User: The target is 7,8-dihydroneopterin aldolase from Bacteroidota.

Target sequence: MNKISIEGMVFYANHGFYEEENKIGGKFSVDLEFETRFESEASEKDNIDGTVNYEQVYAIVEGEMKITSKLLEHLAQRIIERMYKTFNNISNIRLKVSKLNPPLGGEVKAVSIILEK

Starting binder: GEEEEARADVREARRMYYFPKFLGENNLEVFEHGMEQAALAAERGDPDAEAMEADAKRDFAENGQIVARLAREYRRYARRVKRKARRFGISLNQ

Modelled complex:
């Protein structure tokens, strides 16, 4: 089982529990890692048909990030569900969604929700 | 009781202190990103470039008013909370 990782995907989006967050927006990052079964024929022949297309993965994340969520956990769940609906050859998704500069009583670079499914 | 209420008030005051700061930083970052996207659109000859720039500037100004209002609300609320917390010996620096 091979792992694929796409890290540091940056988005400007309006996720947040408070209306002021939804109005103003902010900067988010997404890190995504999952296991896949590369077909040996694709690997040996340099053939994309037997692998996960990274552009499709980014498009899924981008599409879900455009849909405002109050809770990052809900957003993360939607991304994972979309991934499994799109690819039948993946497993053990680890997804990290980070809200940058969170209001936590001090200077904090990020708070993150991590889902593994 | 009254002490539990005072502790809840302190927690809310902390959120109200940091929340406008957070929103202000976000507003600036979103604005800078929007202005960059408008500039790239102009470079491509995108007919929407001027509208994108105007939207970014308008949003920045409108959202700035929201941040300013919340900061004023914090200052008023924090004064009340400090008086109440002091009556129960509760520190605001938790």
């Amino acid at each position: 089982m091979n792992k694929i990782s796409i890290e540091g995907m940056v988005f400007y989006a309006n996720h947040g529990f408070y209306e002021e967050e939804n109005k103003i927006g902010g900067k988010f990052s997404v890190d995504l890692e999952f296991e896949t079964r590369f077909e040996s024929e694709a690997s040996e022949k340099d053939n994309i048909d037997g692998t996960v297309n990274y552009e499709q993965v980014y498009a899924i994340v981008e599409g879900e990030m455009k849909i405002t969520s109050k809770l990052l956990e809900h957003l993360a769940q939607r991304i994972i569900e979309r991934m499994y609906k799109t690819f039948n050859n993946i497993s053990n998704i680890r997804l990290k969604v980070s809200k940058l500069n969170p209001p936590l009583g001090g200077e904090v670079k990020a708070v993150s929700i991590i889902l593994e499914k | 009781g009254e002490e539990e209420e005072a502790r809840a008030d302190v927690r809310e005051a902390r959120r109200m202190y940091y929340f406008p700061k957070f929103l202000g930083e976000n507003n600036l970052e979103v604005f800078e990103h929007g202005m960059e996207q408008a500039a790239l659109a102009a470079e491509r000859g995108d007919p929407d470039a001027e509208a994108m720039e105007a939207d970014a500037k308008r949003d920045f100004a409108e959202n700035g008013q929201i941040v300013a209002r919340l900061a004023r609300e914090y200052r008023r609320y924090a004064r009340r909370v400090k008086r109440k917390a002091r009556r129960f010996g509760i520190s605001l620096n938790q």

Model: Every structure and binding outcome here comes from computation, not experiment.

User: What do N63L and V67E, in the binder's second helix, do?

Model: They are predicted to impair binding, so the starting design stays. L63 touches target K23 as well as I24, but binder E62 loses its salt bridge to K23, which may be the cost. E67 makes no steady contact.

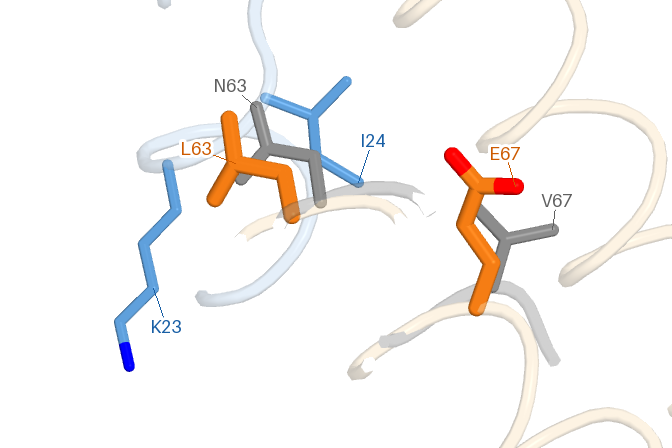
N63L and V67E near target K23 and I24, with old side chains gray, new ones orange and target residues blue. Dashes in these pictures mark polar contacts in a single prediction; the discussion ignores those that don't recur across predictions.

User: And G1N with E2D, at the N-terminus?

Model: Predicted binding is essentially unchanged, and neither is kept. Both positions lack steady target contact before and after.

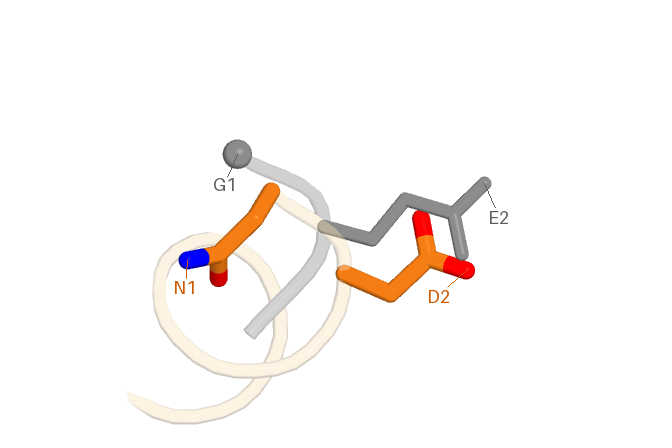
G1N and E2D, with the old binder overlaid on the new pose.

User: What about R14Q, F19M and E25F in the first helix?

Model: The model finds this variant about as likely to bind, so the start stays. M19 keeps target Y18 but trades E20 and E21 for P103. F25 rests against target N101, while Q14 loses a glancing contact. Gains and losses may cancel.

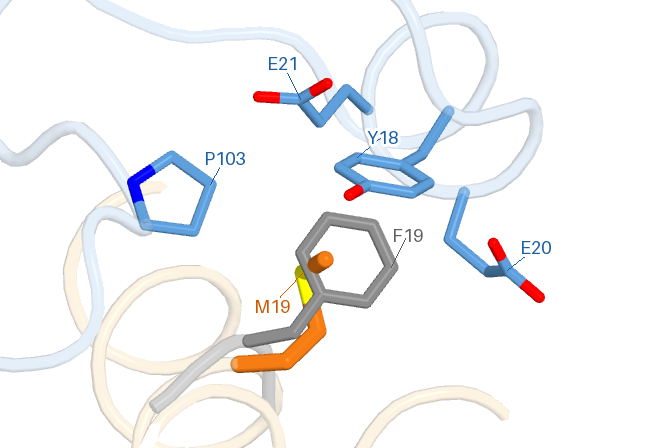
F19M with target Y18, E20, E21 and P103.

User: What happens with F22N, M35L and G64Q?

Model: They are predicted to stabilize the complex, and all three carry forward. In the first helix, F22 lay against target E21 and the N101–P103 loop. The smaller, polar N22 hydrogen-bonds to target N101, as binder E25 and N26 now do too. This network plausibly explains the gain, since L35 and Q64 make no steady contact, though F22N is not tested alone.

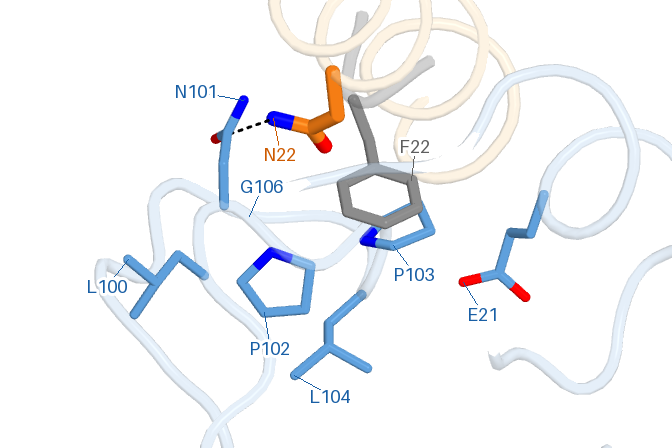
F22N beside target E21, N101, P102 and P103.

User: From there, R14Y and N26Q?

Model: Predicted binding is much weaker than for the best design so far. The longer Q26 bonds to the backbone of target L100 and N101, and both it and binder N22 lose a bond to N101's side chain. Amide reach may matter here. Position 14 still only grazes target G105.

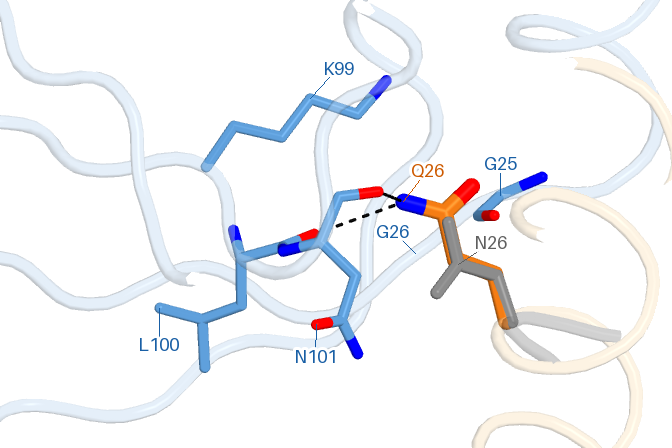
N26Q near target G25, L100 and N101.

User: How about F19R with N26T?

Model: This pair is predicted to destabilize the complex severely. R19 gives up the phenyl ring's packing against target Y18, E20 and P103, and the short T26 forms no hydrogen bonds to target N101. Either loss could be responsible.

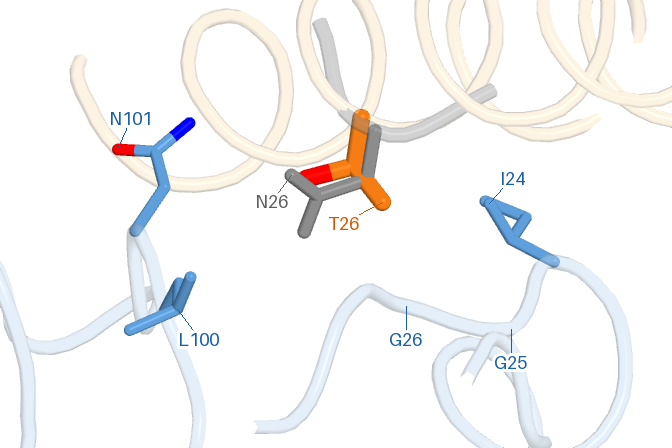
N26T with target I24, G25, G26 and N101.

User: And Y18N, E25G and H33I, along the first helix?

Model: By the model, binding is far less likely. Binder Y18 covered target G105–E107, a loop that N18 merely brushes. G25 loses the glutamate's hydrogen bond to target N101, and glycine may also loosen the helix. I33 retains contact with target Y12.

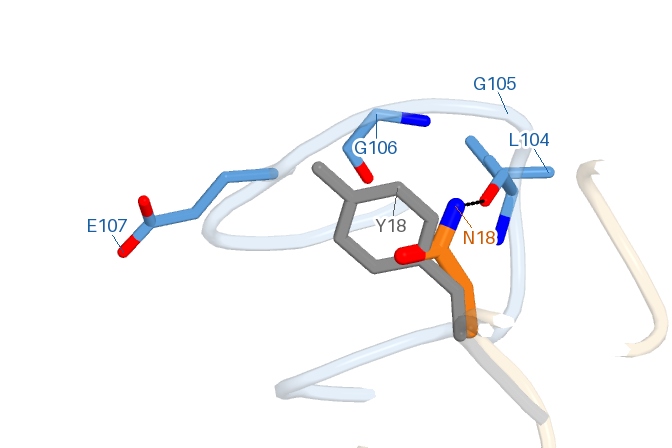
Y18N beside target L104 through E107.

User: What if N22F and Q64G restore two original residues?

Model: The reversal is predicted to impair binding. F22 returns to target E21, while the hydrogen bonds from binder positions 22, 25 and 26 to target N101 disappear. L35 remains, so it cannot alone explain the earlier gain.

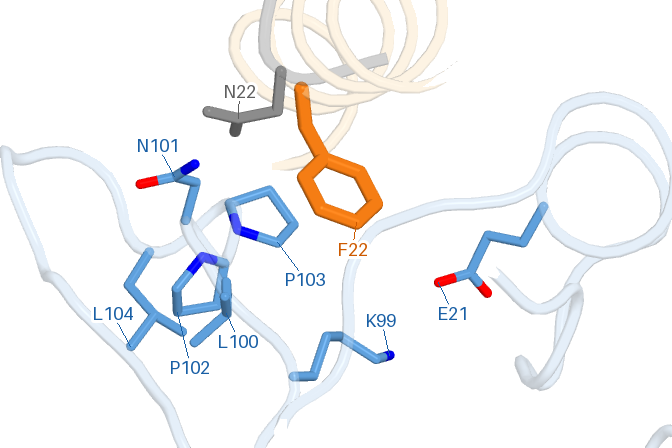
N22F near target E21 and N101 through P103.

User: What do V30I, N63A and I66N do?

Model: They weaken predicted binding sharply. I30 adds contact with target Y12, but on the second helix A63 cannot hydrogen-bond to target K23, and N66 loses the isoleucine's packing against target E20 and K23. The salt bridge from binder E62 goes too, suggesting a looser hold on the target helix.

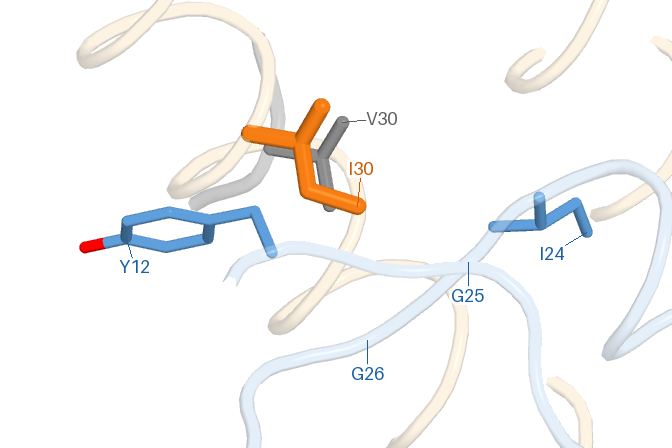
V30I with target Y12, I24, G25 and G26.

User: How do E25R and L70I fare?

Model: The complex is predicted to be less stable. R25 still bonds to target N101, and I70 rests on target E20. However, binder N22 and N26 each lose a bond to N101, so the bulky arginine may disturb its neighbors.

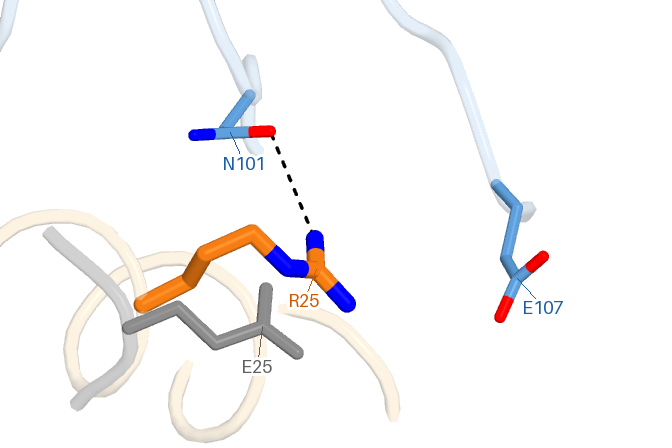
E25R near target N101 and E107.

User: And Y18F, F19R and D59Q?

Model: This variant is less likely to bind, by the model. F18 keeps target G105 but loses G106 and E107, while R19 keeps only target P103. Thinner aromatic packing is a plausible cause, as position 59 has no steady contact.

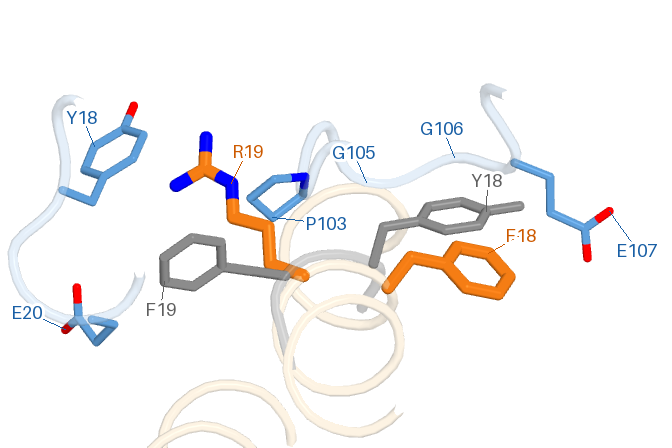
Y18F and F19R with target Y18, E20, P103 and G105.

User: What about P20A and K21L?

Model: They are predicted to improve binding, and both join the best design so far. Neither position contacts the target steadily. Binder L23 gains contact with target E20 and binder N63 loses a bond to target K23, which hardly explains the result. Replacing proline may steady the first helix, but K21L could also contribute.

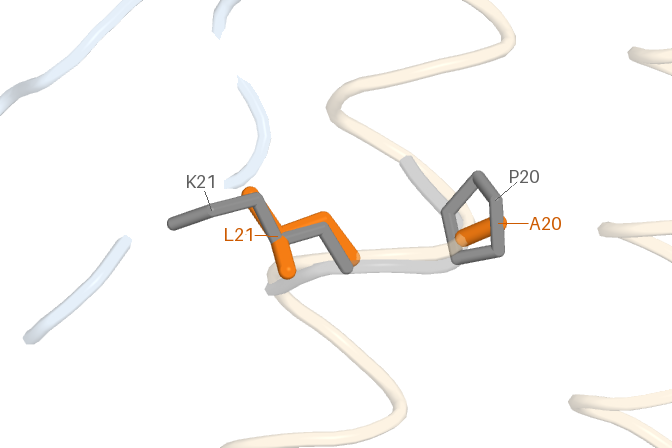
P20A and K21L, with no target residue close enough to show.

User: On that background, L23Y and E25K?

Model: Predicted binding is weaker. Y23 adds target E21 and P103 to the leucine's E20 and I24 contacts, but binder K25 and N22 each lose a hydrogen bond to target N101. The extra packing apparently does not compensate.

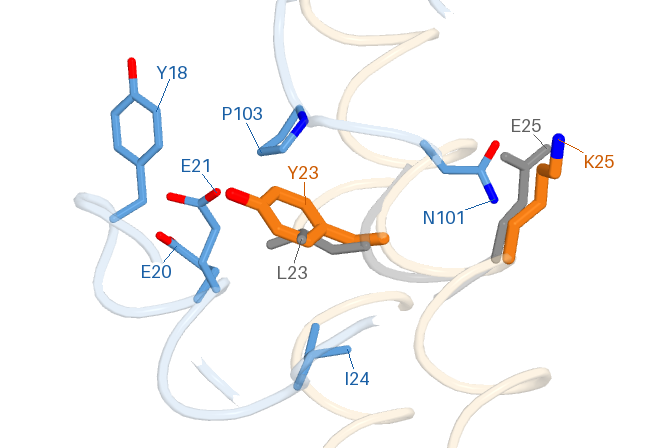
L23Y and E25K near target E20, E21, I24, N101 and P103.

User: What comes of N22Y, E29R and R69Q?

Model: Together they are predicted to destabilize the complex. Y22 lies on the target's N101 loop without the asparagine's hydrogen bonds. R29 bonds to N101, but the salt bridges from binder E29 to target K27 and binder R69 to target E20 vanish, so lost charge pairing may contribute.

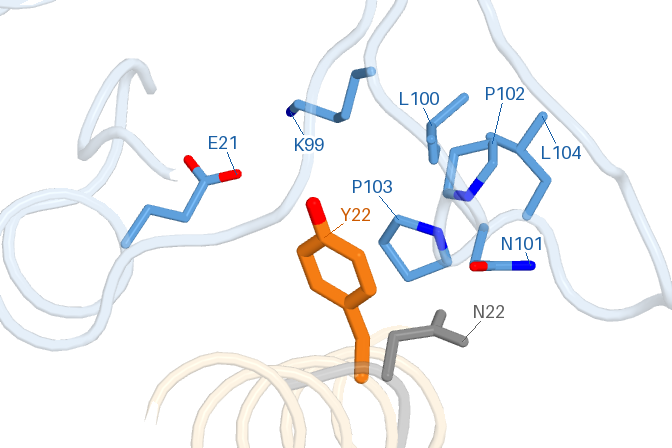
N22Y beside target K99 and N101 through P103.

User: And R15V, Y18E and I66E?

Model: The model makes binding much less likely. E18 loses target G106, and E66 replaces hydrophobic packing with a negative charge near target E20, probably repelling it. Binder N22 also loses its bonds to target N101. Position 15 still just skims target G105.

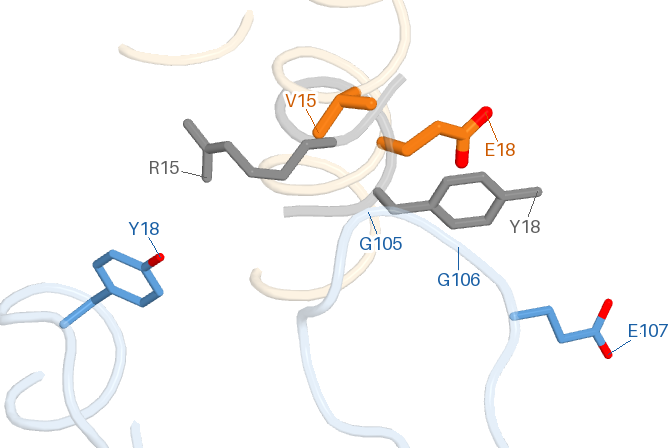
Y18E and R15V with target Y18 and G105 through E107.

User: How about L21K, N22F and Y74E?

Model: These are predicted to impair binding. Positions 21 and 74 have no steady target contact. With F22, the hydrogen bonds to target N101 again disappear and binder N26 turns to target G25, reinforcing the case for asparagine at 22.

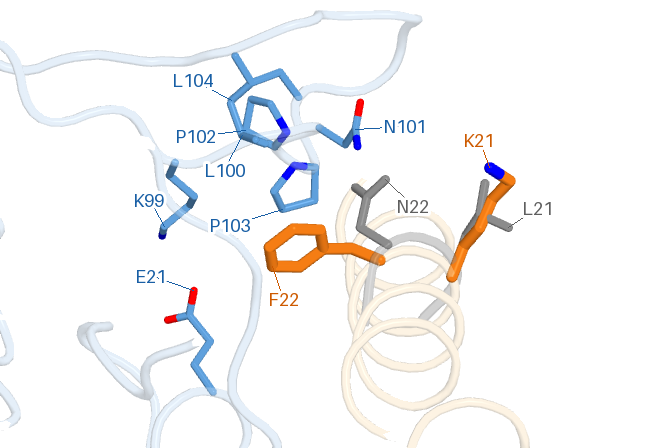
N22F and L21K, with target K99 and N101 through P103.

User: What do R14L, Y18D and L70I do?

Model: Predicted binding is far weaker. D18 keeps target G105 but loses G106, and binder N22 stops bonding to target N101. L14 loses only a faint contact and I70 still meets target E20, so the missing ring is the likeliest cause.

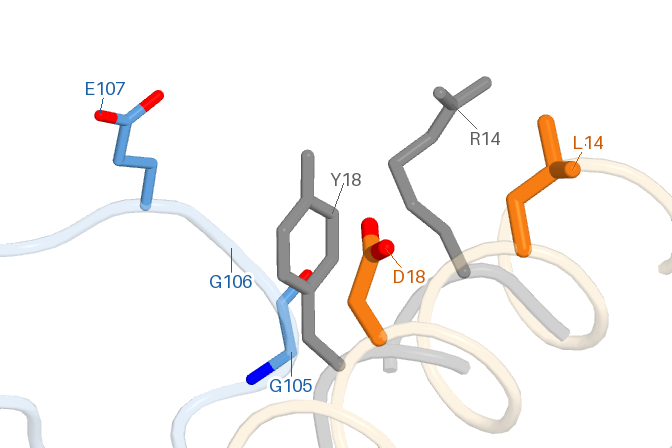
Y18D and R14L near target G105 through E107.

User: And N22V, L23R and N26Y?

Model: They are predicted to impair binding greatly. They replace both asparagines that bond to target N101 and the leucine against target E20 and I24. The model cannot place this binder reliably, so its new contacts are unknown.

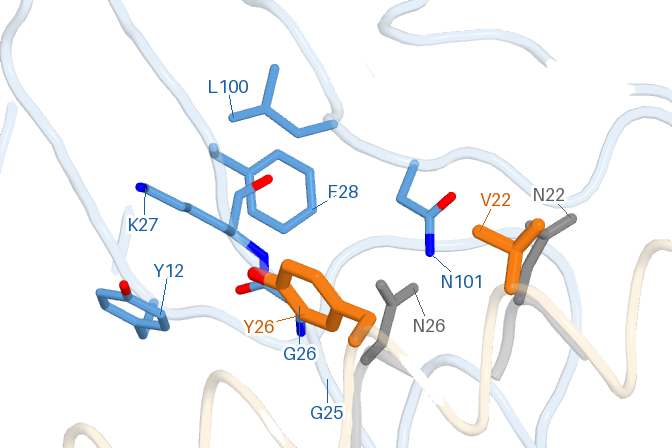
N22V and N26Y overlaid on the earlier design's pose, near target Y12, G26 and N101.

User: What about F19V with L23V?

Model: The pair is predicted to destabilize the complex markedly. V19 retains only target P103, and V23 only target I24. Valine is hydrophobic but seems too short to reach target Y18 and E20, and it suits helices less well.

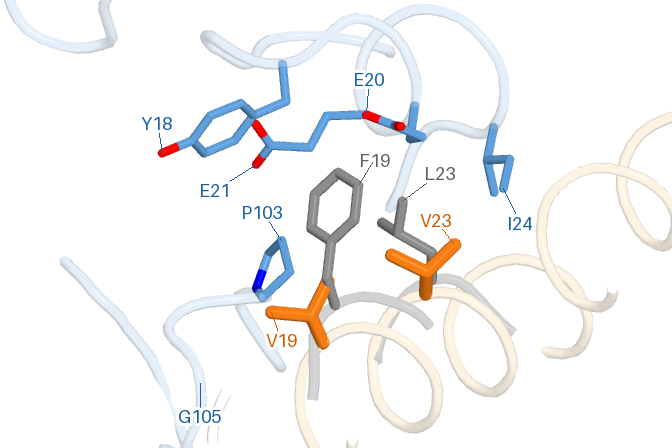
F19V and L23V with target Y18, E20, I24 and P103.

User: Which design is best overall, and what does this target want?

Model: The best carries P20A, K21L, F22N, M35L and G64Q, with a confidently modelled interface and much stronger predicted binding than the start.

Final binder: GEEEEARADVREARRMYYFALNLGENNLEVFEHGLEQAALAAERGDPDAEAMEADAKRDFAENQQIVARLAREYRRYARRVKRKARRFGISLNQ

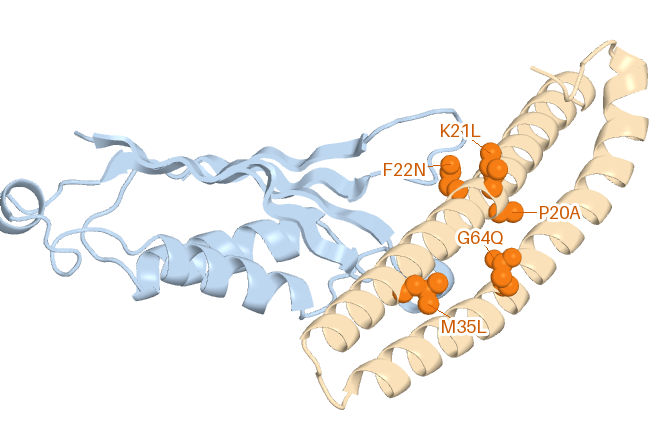
The final complex, with the target pale blue, the binder pale orange and substituted side chains as orange spheres.

The predictions favor a first helix that offers hydrogen bonds to target N101 from N22, E25 and N26. They also favor binder Y18 over target G105 and G106, where glycines leave room for a flat ring, and bulky hydrophobic F19 and L23 against target Y18, E20, I24 and P103. Binder A20 and L21 may help indirectly.

On the second helix, they favor hydrophobic I66 and polar N63 beside target I24. Binder E29, E62 and R69 supply opposite charges to target K27, K23 and E20, respectively.

Because substitutions come in groups, individual preferences are inferences. The predictions argue against an aromatic ring at binder position 22, a longer or shorter side chain at 26, small polar residues at 18, arginine or valine at 19, and a polar or acidic residue at 66.